Designing a nanobody against a bacterial N-acetyltransferase

Target N-acetyltransferase: MDKDVPDRRGDDDENAQAVLHHEREYVTADGAVFPRKVEIEIREMEVDDIPAVFHLGEEIFTASETPTLYRTWDEFEITSLFNADQEYCFVAEMDDQLVGFALGTTVTKRKSAWKYGYLIWLGVSPKHQRQGIANRLFDHFEDKMTEEGVRIFMVDTEASNISALEFFKKRGFGNPEEHIYLSMNPKTYEQEKRKQQLAARKHKNGVNNHNENGHTAEST

Starting nanobody, numbered sequentially along the chain: QVQLVESGGGLVQAGGSLRLSCAASGFTGSIIDMGWYRQAPGKEREFVAAISSKDGSPYYADSVKGRFTISRDNAKNTVYLQMNSLKPEDTAVYYCAVFVKSEGGLIPFYRYWGQGTQVTVSS

Computed backbone of the complex, before any changes:
């Protein structure tokens, strides 16, 4: 191998999307200028990566910007996903630092030979955006899933997450289906019951302070 | 029908011990791990400990490392939490949790919760 010449993988061809590293420049002792290798490695996640993945997710999923994701992102969730299917969990490294992750699993429906691939979490460091890391993570995820016989890829995201929707549409995802997630907080439920009881007492006494548009009506 | 039956809670003096157990039944999917969360009054539910069904590897929150031990009996789908050197800060409702990989559904994973058992550590 010629040690004075950088690895020619990942030339500046704008269609070379399979390039595994980002080129930079360096100067040899004789003044020649060459692209410097900048290595972004995509690899399978290991158990020792769990704390770093969790920390990175804390930087990505913040309470002010992504409050729902922030509240559901915890170390046990990551540990559980790793325990379920570590071979479908990938990390991106740059200069010995984790800069991204993709966590997924497969599901086999009934006794069908068909496997469904689910991408559950995809995150990239805010400091390293627009360097193709998300695409490279998804490429590895997709390749592994295809090798294992996955025929249909599934992802879900919040309808308000336009960036994620655009990314996945460019990757060939379509046919969106809306799902309604409902939750009940007992503390909030008790507060609503008290409001309804107070409103009923005011109505009985001939005082109606609010228009209740039926939003706390009986459910069936 | 999934059922999680918790037992072993109670009142204990600081420095004492309790052993919680949780028996799980009615699952049709694969159990990935079983564990414990807790919730003190006015606080969010927090992770305590979990144990992998695959290889029995335990995982602990920092606040309980060295004091609590999680174990399980795979044949009975039962998880145990041995709580030693208990502190008043450990006072909470303890919830059993089971993480299950679904078979053939739209949602690949489910987490099931028990009814909770009260642990009270007096100072």

All structures and binding outcomes here are computed predictions, and none has been checked by experiment.

What happens when the nanobody takes A50P and Y59L in CDR2 and P108I in CDR3?

Prediction: Affinity is much lower, and the mutant has no reliable pose. In the starting template, Ala50 touches target Phe76, Tyr59 meets Thr79 and hydrogen-bonds to Asn83, and Pro108 rests against Thr105 and Tyr118. Leucine cannot make that bond, but any of the swaps could be responsible.

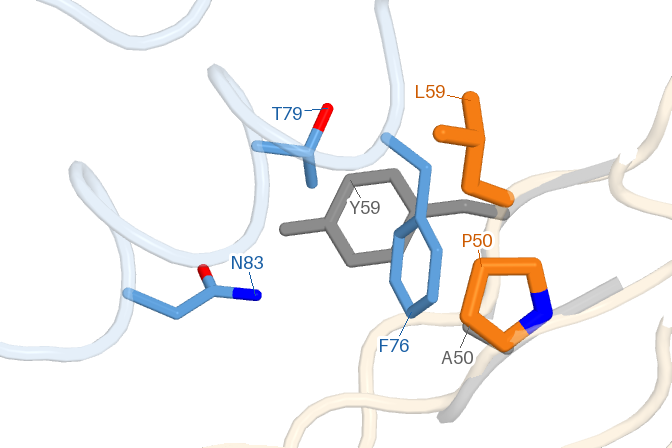
Y59L and A50P overlaid on the template's pose near target Phe76, Thr79 and Asn83, with old side chains gray, new ones orange and target residues blue. Throughout, dashed lines are the polar contacts of just the one model drawn; the discussion ignores those that don't recur across predictions.

How does D33E in CDR1 fare with Y59I and E103P?

Prediction: Affinity drops sharply, with no dependable placement. Binder Asp33 touches target Phe76 and hydrogen-bonds to Ser80, a fit that longer glutamate may spoil. The Tyr59 ring also goes, while Glu103 has no lasting contact to lose. Their effects cannot be separated.

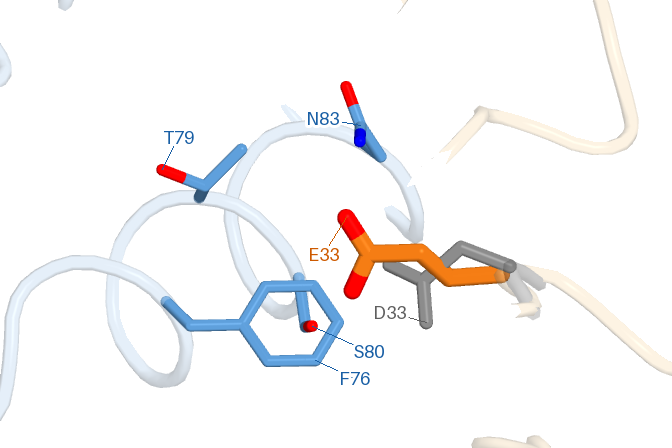
D33E overlaid on the template's pose, with target Phe76, Thr79, Ser80 and Asn83.

What does L106M do in CDR3?

Prediction: Affinity is about the same. Binder Leu106 hydrogen-bonds through its backbone to target Tyr118, whereas flexible Met106 lies against Lys109 and Met154 instead. The exchange appears even, so the template stays.

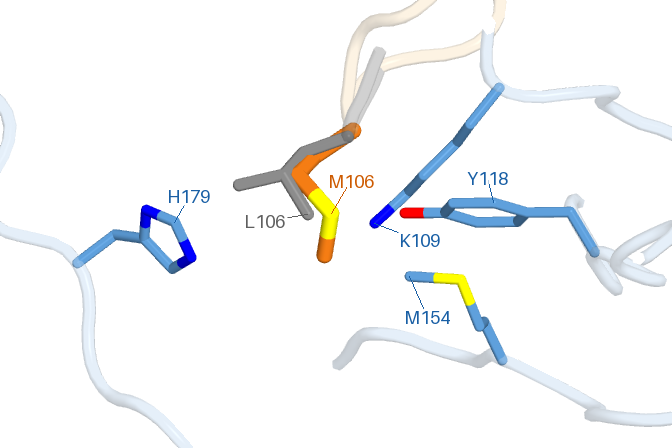
L106M with target Lys109, Tyr118, Met154 and His179.

What about G104L in the same loop?

Prediction: The mutant has lower affinity and an uncertain pose. Binder Gly104 only grazes the target from Val107 to Arg110. Leucine may crowd that stretch or restrict a bend that glycine allows.

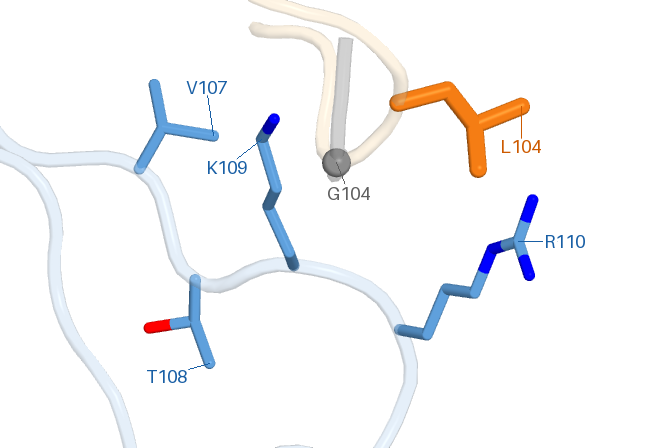
G104L overlaid on the template's pose, with target Val107, Thr108, Lys109 and Arg110.

How does the neighboring swap G105A turn out?

Prediction: Affinity hardly moves. Binder Gly105 brushes target Val107, Lys109 and Tyr118, and alanine brushes only Val107. Such faint contacts probably contribute little.

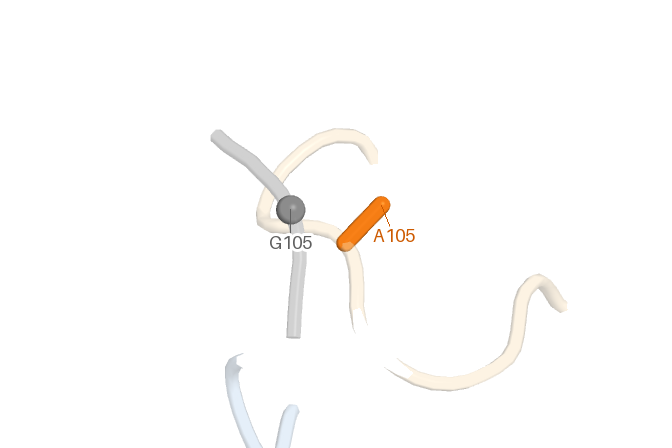
G105A, with no target residue close enough to draw.

What if CDR3 takes S102A, E103D and G105E together?

Prediction: There is no real change in affinity. Binder positions 102 and 103 make no sustained contact before or after, and Glu105 just skims target Val107. These side chains seem peripheral, and the template is kept.

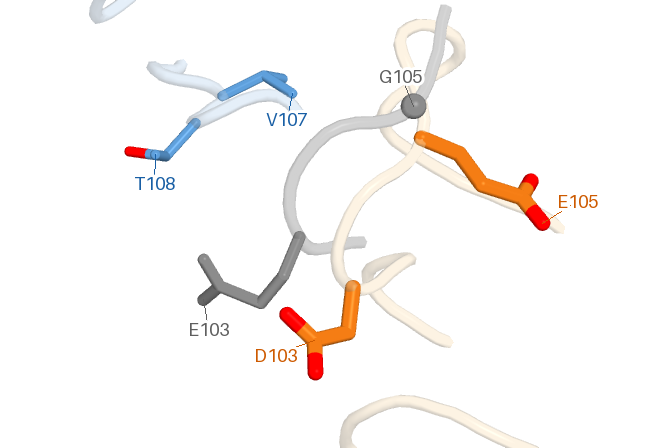
G105E and E103D with target Val107 and Thr108.

What follows from R111Y, late in CDR3?

Prediction: Affinity is far lower, and no trustworthy pose emerges. Binder Arg111 leans on target Phe76 and forms a salt bridge with Glu77. Tyrosine could offer a ring to the former but no charge to the latter, which suggests the charge matters.

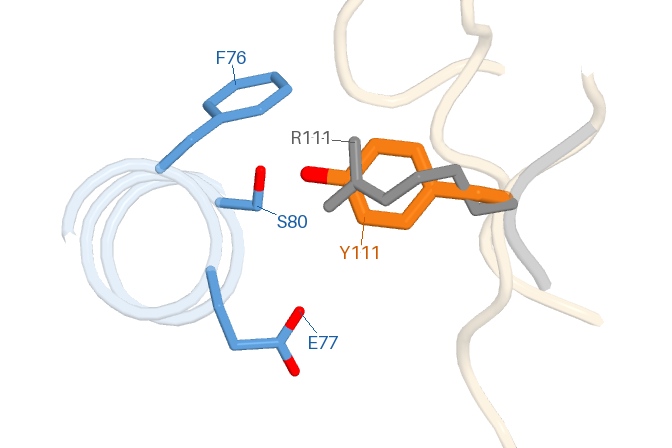
R111Y overlaid on the template's pose, with target Phe76, Glu77 and Ser80.

What does adding a hydroxyl through F109Y do?

Prediction: It lowers affinity and leaves the placement in doubt. Binder Phe109 nestles against target Leu81, Ala84 and Thr105. This largely nonpolar patch may have neither room nor a partner for a hydroxyl.

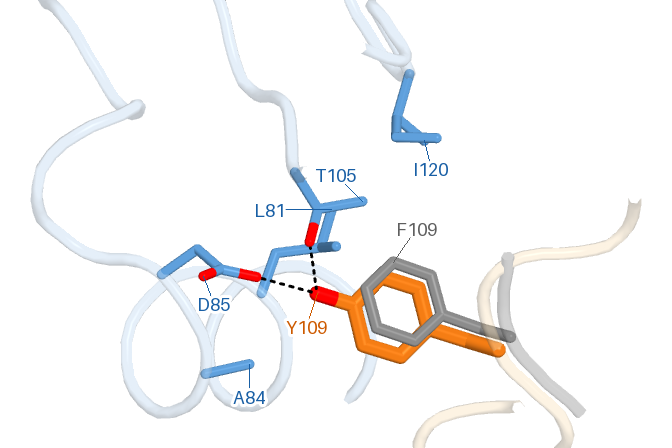
F109Y with target Leu81, Ala84, Asp85, Thr105 and Ile120.

How does I32T in CDR1 compare with the template?

Prediction: Affinity is lower, without a settled pose. Binder Ile32 sits against target Asn83 and Ala84. Threonine keeps the branched shape but is smaller and more polar, so it probably covers this surface less well.

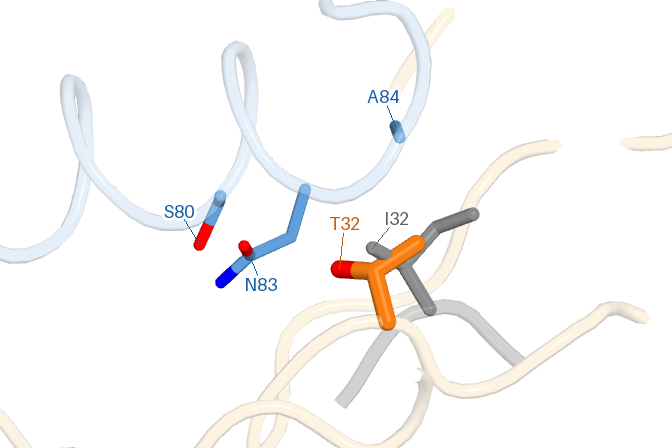
I32T with target Ser80, Asn83 and Ala84.

What comes of F99K, early in CDR3?

Prediction: Affinity is much higher, and this mutant becomes the template. Binder Phe99 touches only target Ser80. Lys99 keeps that contact, lies along Phe76 and forms a salt bridge with Glu77. Lysine likely suits the site because its hydrocarbon stem can cover a ring while its tip reaches an acid. Elsewhere, binder Asp33 gains a hydrogen bond to target Thr79, and Tyr59 reaches Pro51.

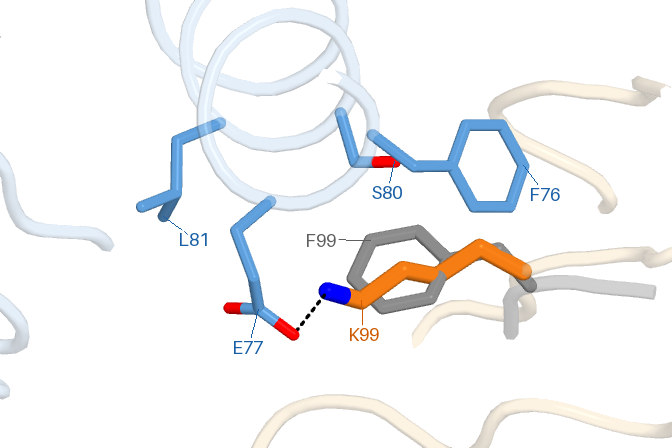
F99K with target Phe76, Glu77, Ser80 and Leu81.

With Lys99 in place, what do D33N, D55S and R111K do?

Prediction: Affinity is higher again, and all of these swaps enter the template. Like the aspartate before it, binder Asn33 hydrogen-bonds to target Thr79, Ser80 and Asn83, but its backbone partner shifts from Ser80 to Phe76. An amide can donate as well as accept hydrogen bonds, which may suit this helix.

Binder Lys111 keeps the Phe76 contact and Glu77 salt bridge, though it loses one that arginine makes with Asp74 in the Lys99 template. Position 55 stays clear of the target. Binder Lys54 gains a hydrogen bond to the Ala84 backbone, while Ile32 leaves Asn83. No single swap can be credited.

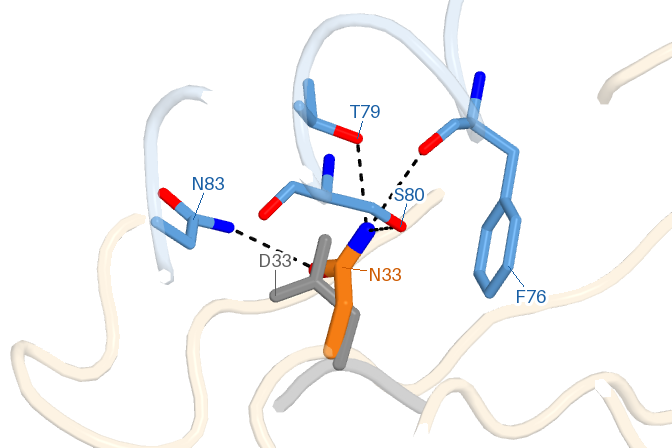
D33N with target Phe76, Thr79, Ser80 and Asn83.

What is the effect of L106Y on this template?

Prediction: Affinity is essentially unchanged. Binder Leu106 now lies against target Lys109 and Tyr116. Tyrosine loses those contacts but keeps the backbone bond to Tyr118, so the side chain seems to matter little. Leucine stays.

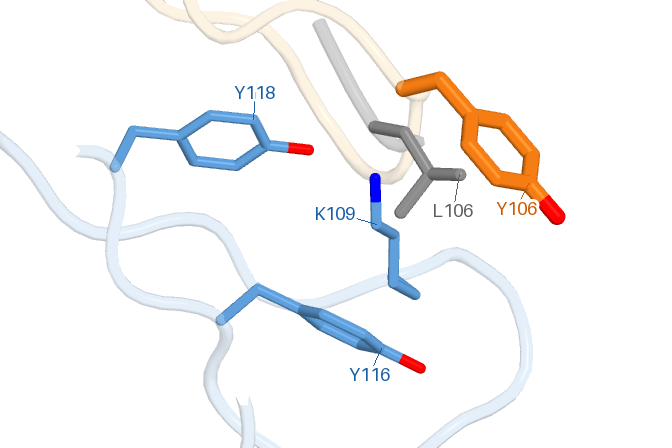
L106Y with target Lys109, Tyr116 and Tyr118.

And I107P, next door?

Prediction: Affinity stays level. Binder Ile107 makes only glancing contact with target Tyr118, and proline makes none that lasts. Binder Leu106 trades its backbone bond to Tyr118 for contact with that residue, so the bond appears replaceable. The swap is not retained.

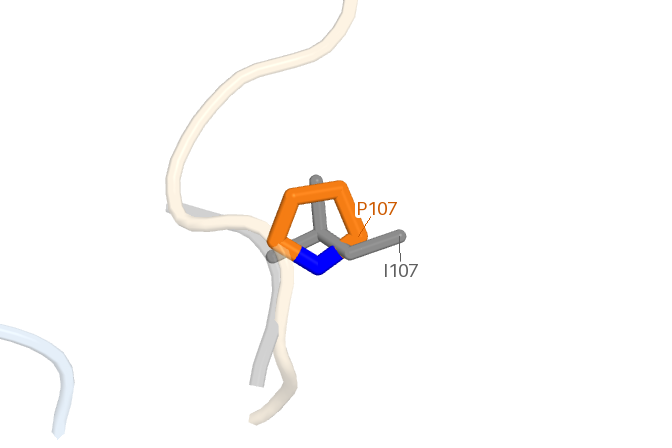
I107P, with no target residue near enough to show.

What happens when I32L, G104P and L106Q are combined?

Prediction: Affinity is lower. Binder Leu32 keeps target Ala84 but loses the Ser80 contact that isoleucine has in this template. Pro104 settles against Lys109 and Arg110, while Gln106 keeps the Tyr118 bond but leaves Lys109 and Tyr116. Binder Lys54 also loses its bond to Ala84. The losses seem to outweigh the proline's closer contact.

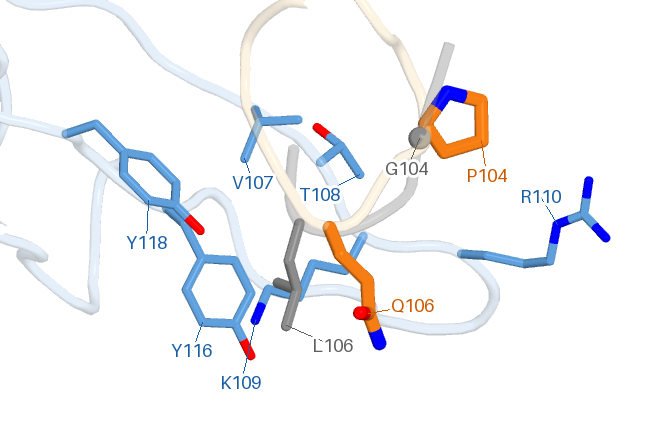
G104P and L106Q with target Val107, Thr108, Lys109, Arg110, Tyr116 and Tyr118.

How do S52M in CDR2 and G105R and F109I in CDR3 fare together?

Prediction: Far lower affinity comes with an unresolved pose. Binder Ser52 touches target Asn83, where methionine may be too bulky, and Arg105 adds positive charge near Lys109. Isoleucine may also fill the Leu81, Ala84 and Thr105 patch less well than a flat ring. The cause is not isolated.

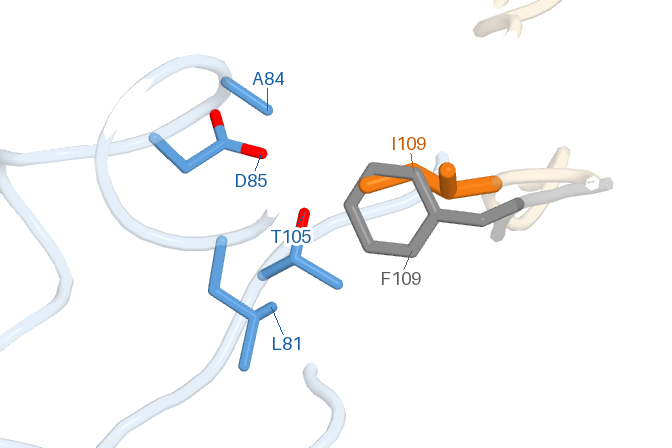
F109I overlaid on the template's pose, with target Leu81, Ala84, Asp85 and Thr105.

What about A50L, Y59V and L106Y as a set?

Prediction: Affinity falls steeply, and the mutant cannot be placed with confidence. L106Y alone is neutral, which points toward the CDR2 swaps. Binder Leu50 may crowd target Phe76, and valine is probably too short to span Ile50, Pro51, Glu75 and Thr79 as Tyr59 now does.

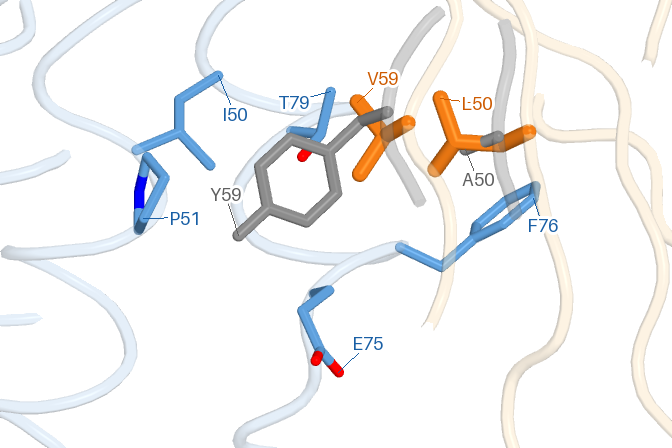
Y59V and A50L with target Ile50, Pro51, Glu75, Phe76 and Thr79.

What does I32L do by itself?

Prediction: Affinity is much lower. Binder Leu32 again touches target Ala84 but not Ser80. Binder Ser52 loses Asn83 and Lys54 loses its Ala84 bond, while framework Phe47 gains contact with Asp74. Moving the side chain's branch point may shift how CDR1 and CDR2 meet the helix. The contacts do not explain why the drop exceeds that of the combined mutant containing I32L.

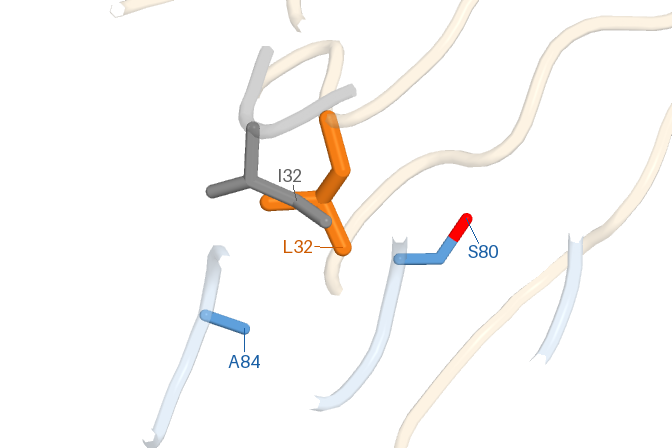
I32L with target Ser80 and Ala84.

Which design comes out best overall?

It is the template carrying D33N, D55S, F99K and R111K. Its predicted affinity is far higher than the starting nanobody's, although confidence in the modelled interface is only moderate.

Final sequence: QVQLVESGGGLVQAGGSLRLSCAASGFTGSIINMGWYRQAPGKEREFVAAISSKSGSPYYADSVKGRFTISRDNAKNTVYLQMNSLKPEDTAVYYCAVKVKSEGGLIPFYKYWGQGTQVTVSS

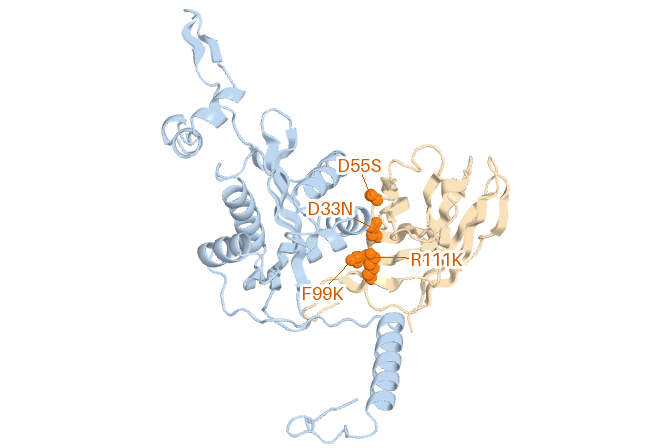
The final complex, with the target pale blue, the binder pale orange and side chains that differ from the start as orange spheres.

What does this target want from a binder?

The predictions favor a close fit along the target's surface from Asp74 to Asp85. Target Phe76 is surrounded by binder Asn33, Tyr37, Phe47, Ala50, Ala97, Lys99 and Lys111. Beside it, Glu77 favors long, positively charged side chains, with lysine at binder position 99 the clearest gain and lysine or arginine at 111. A compact polar residue at 33 suits target Thr79, Ser80 and Asn83.

The predictions also favor keeping binder Ile32 against Ser80 and Ala84, and Phe109 on the Leu81 patch. A small residue at 50, tyrosine at 59 and proline at 108 look worth keeping, though they are changed only in combinations. Binder Lys101, never varied, pairs with target Asp85 and hydrogen-bonds to Thr105 and the Thr106 backbone.

Binder positions 102, 103 and 105 to 107 accept several swaps without predicted gain. The swaps to avoid are those that remove the charge at 111, add a hydroxyl at 109, put leucine at 104, or replace Ile32 with threonine or even leucine.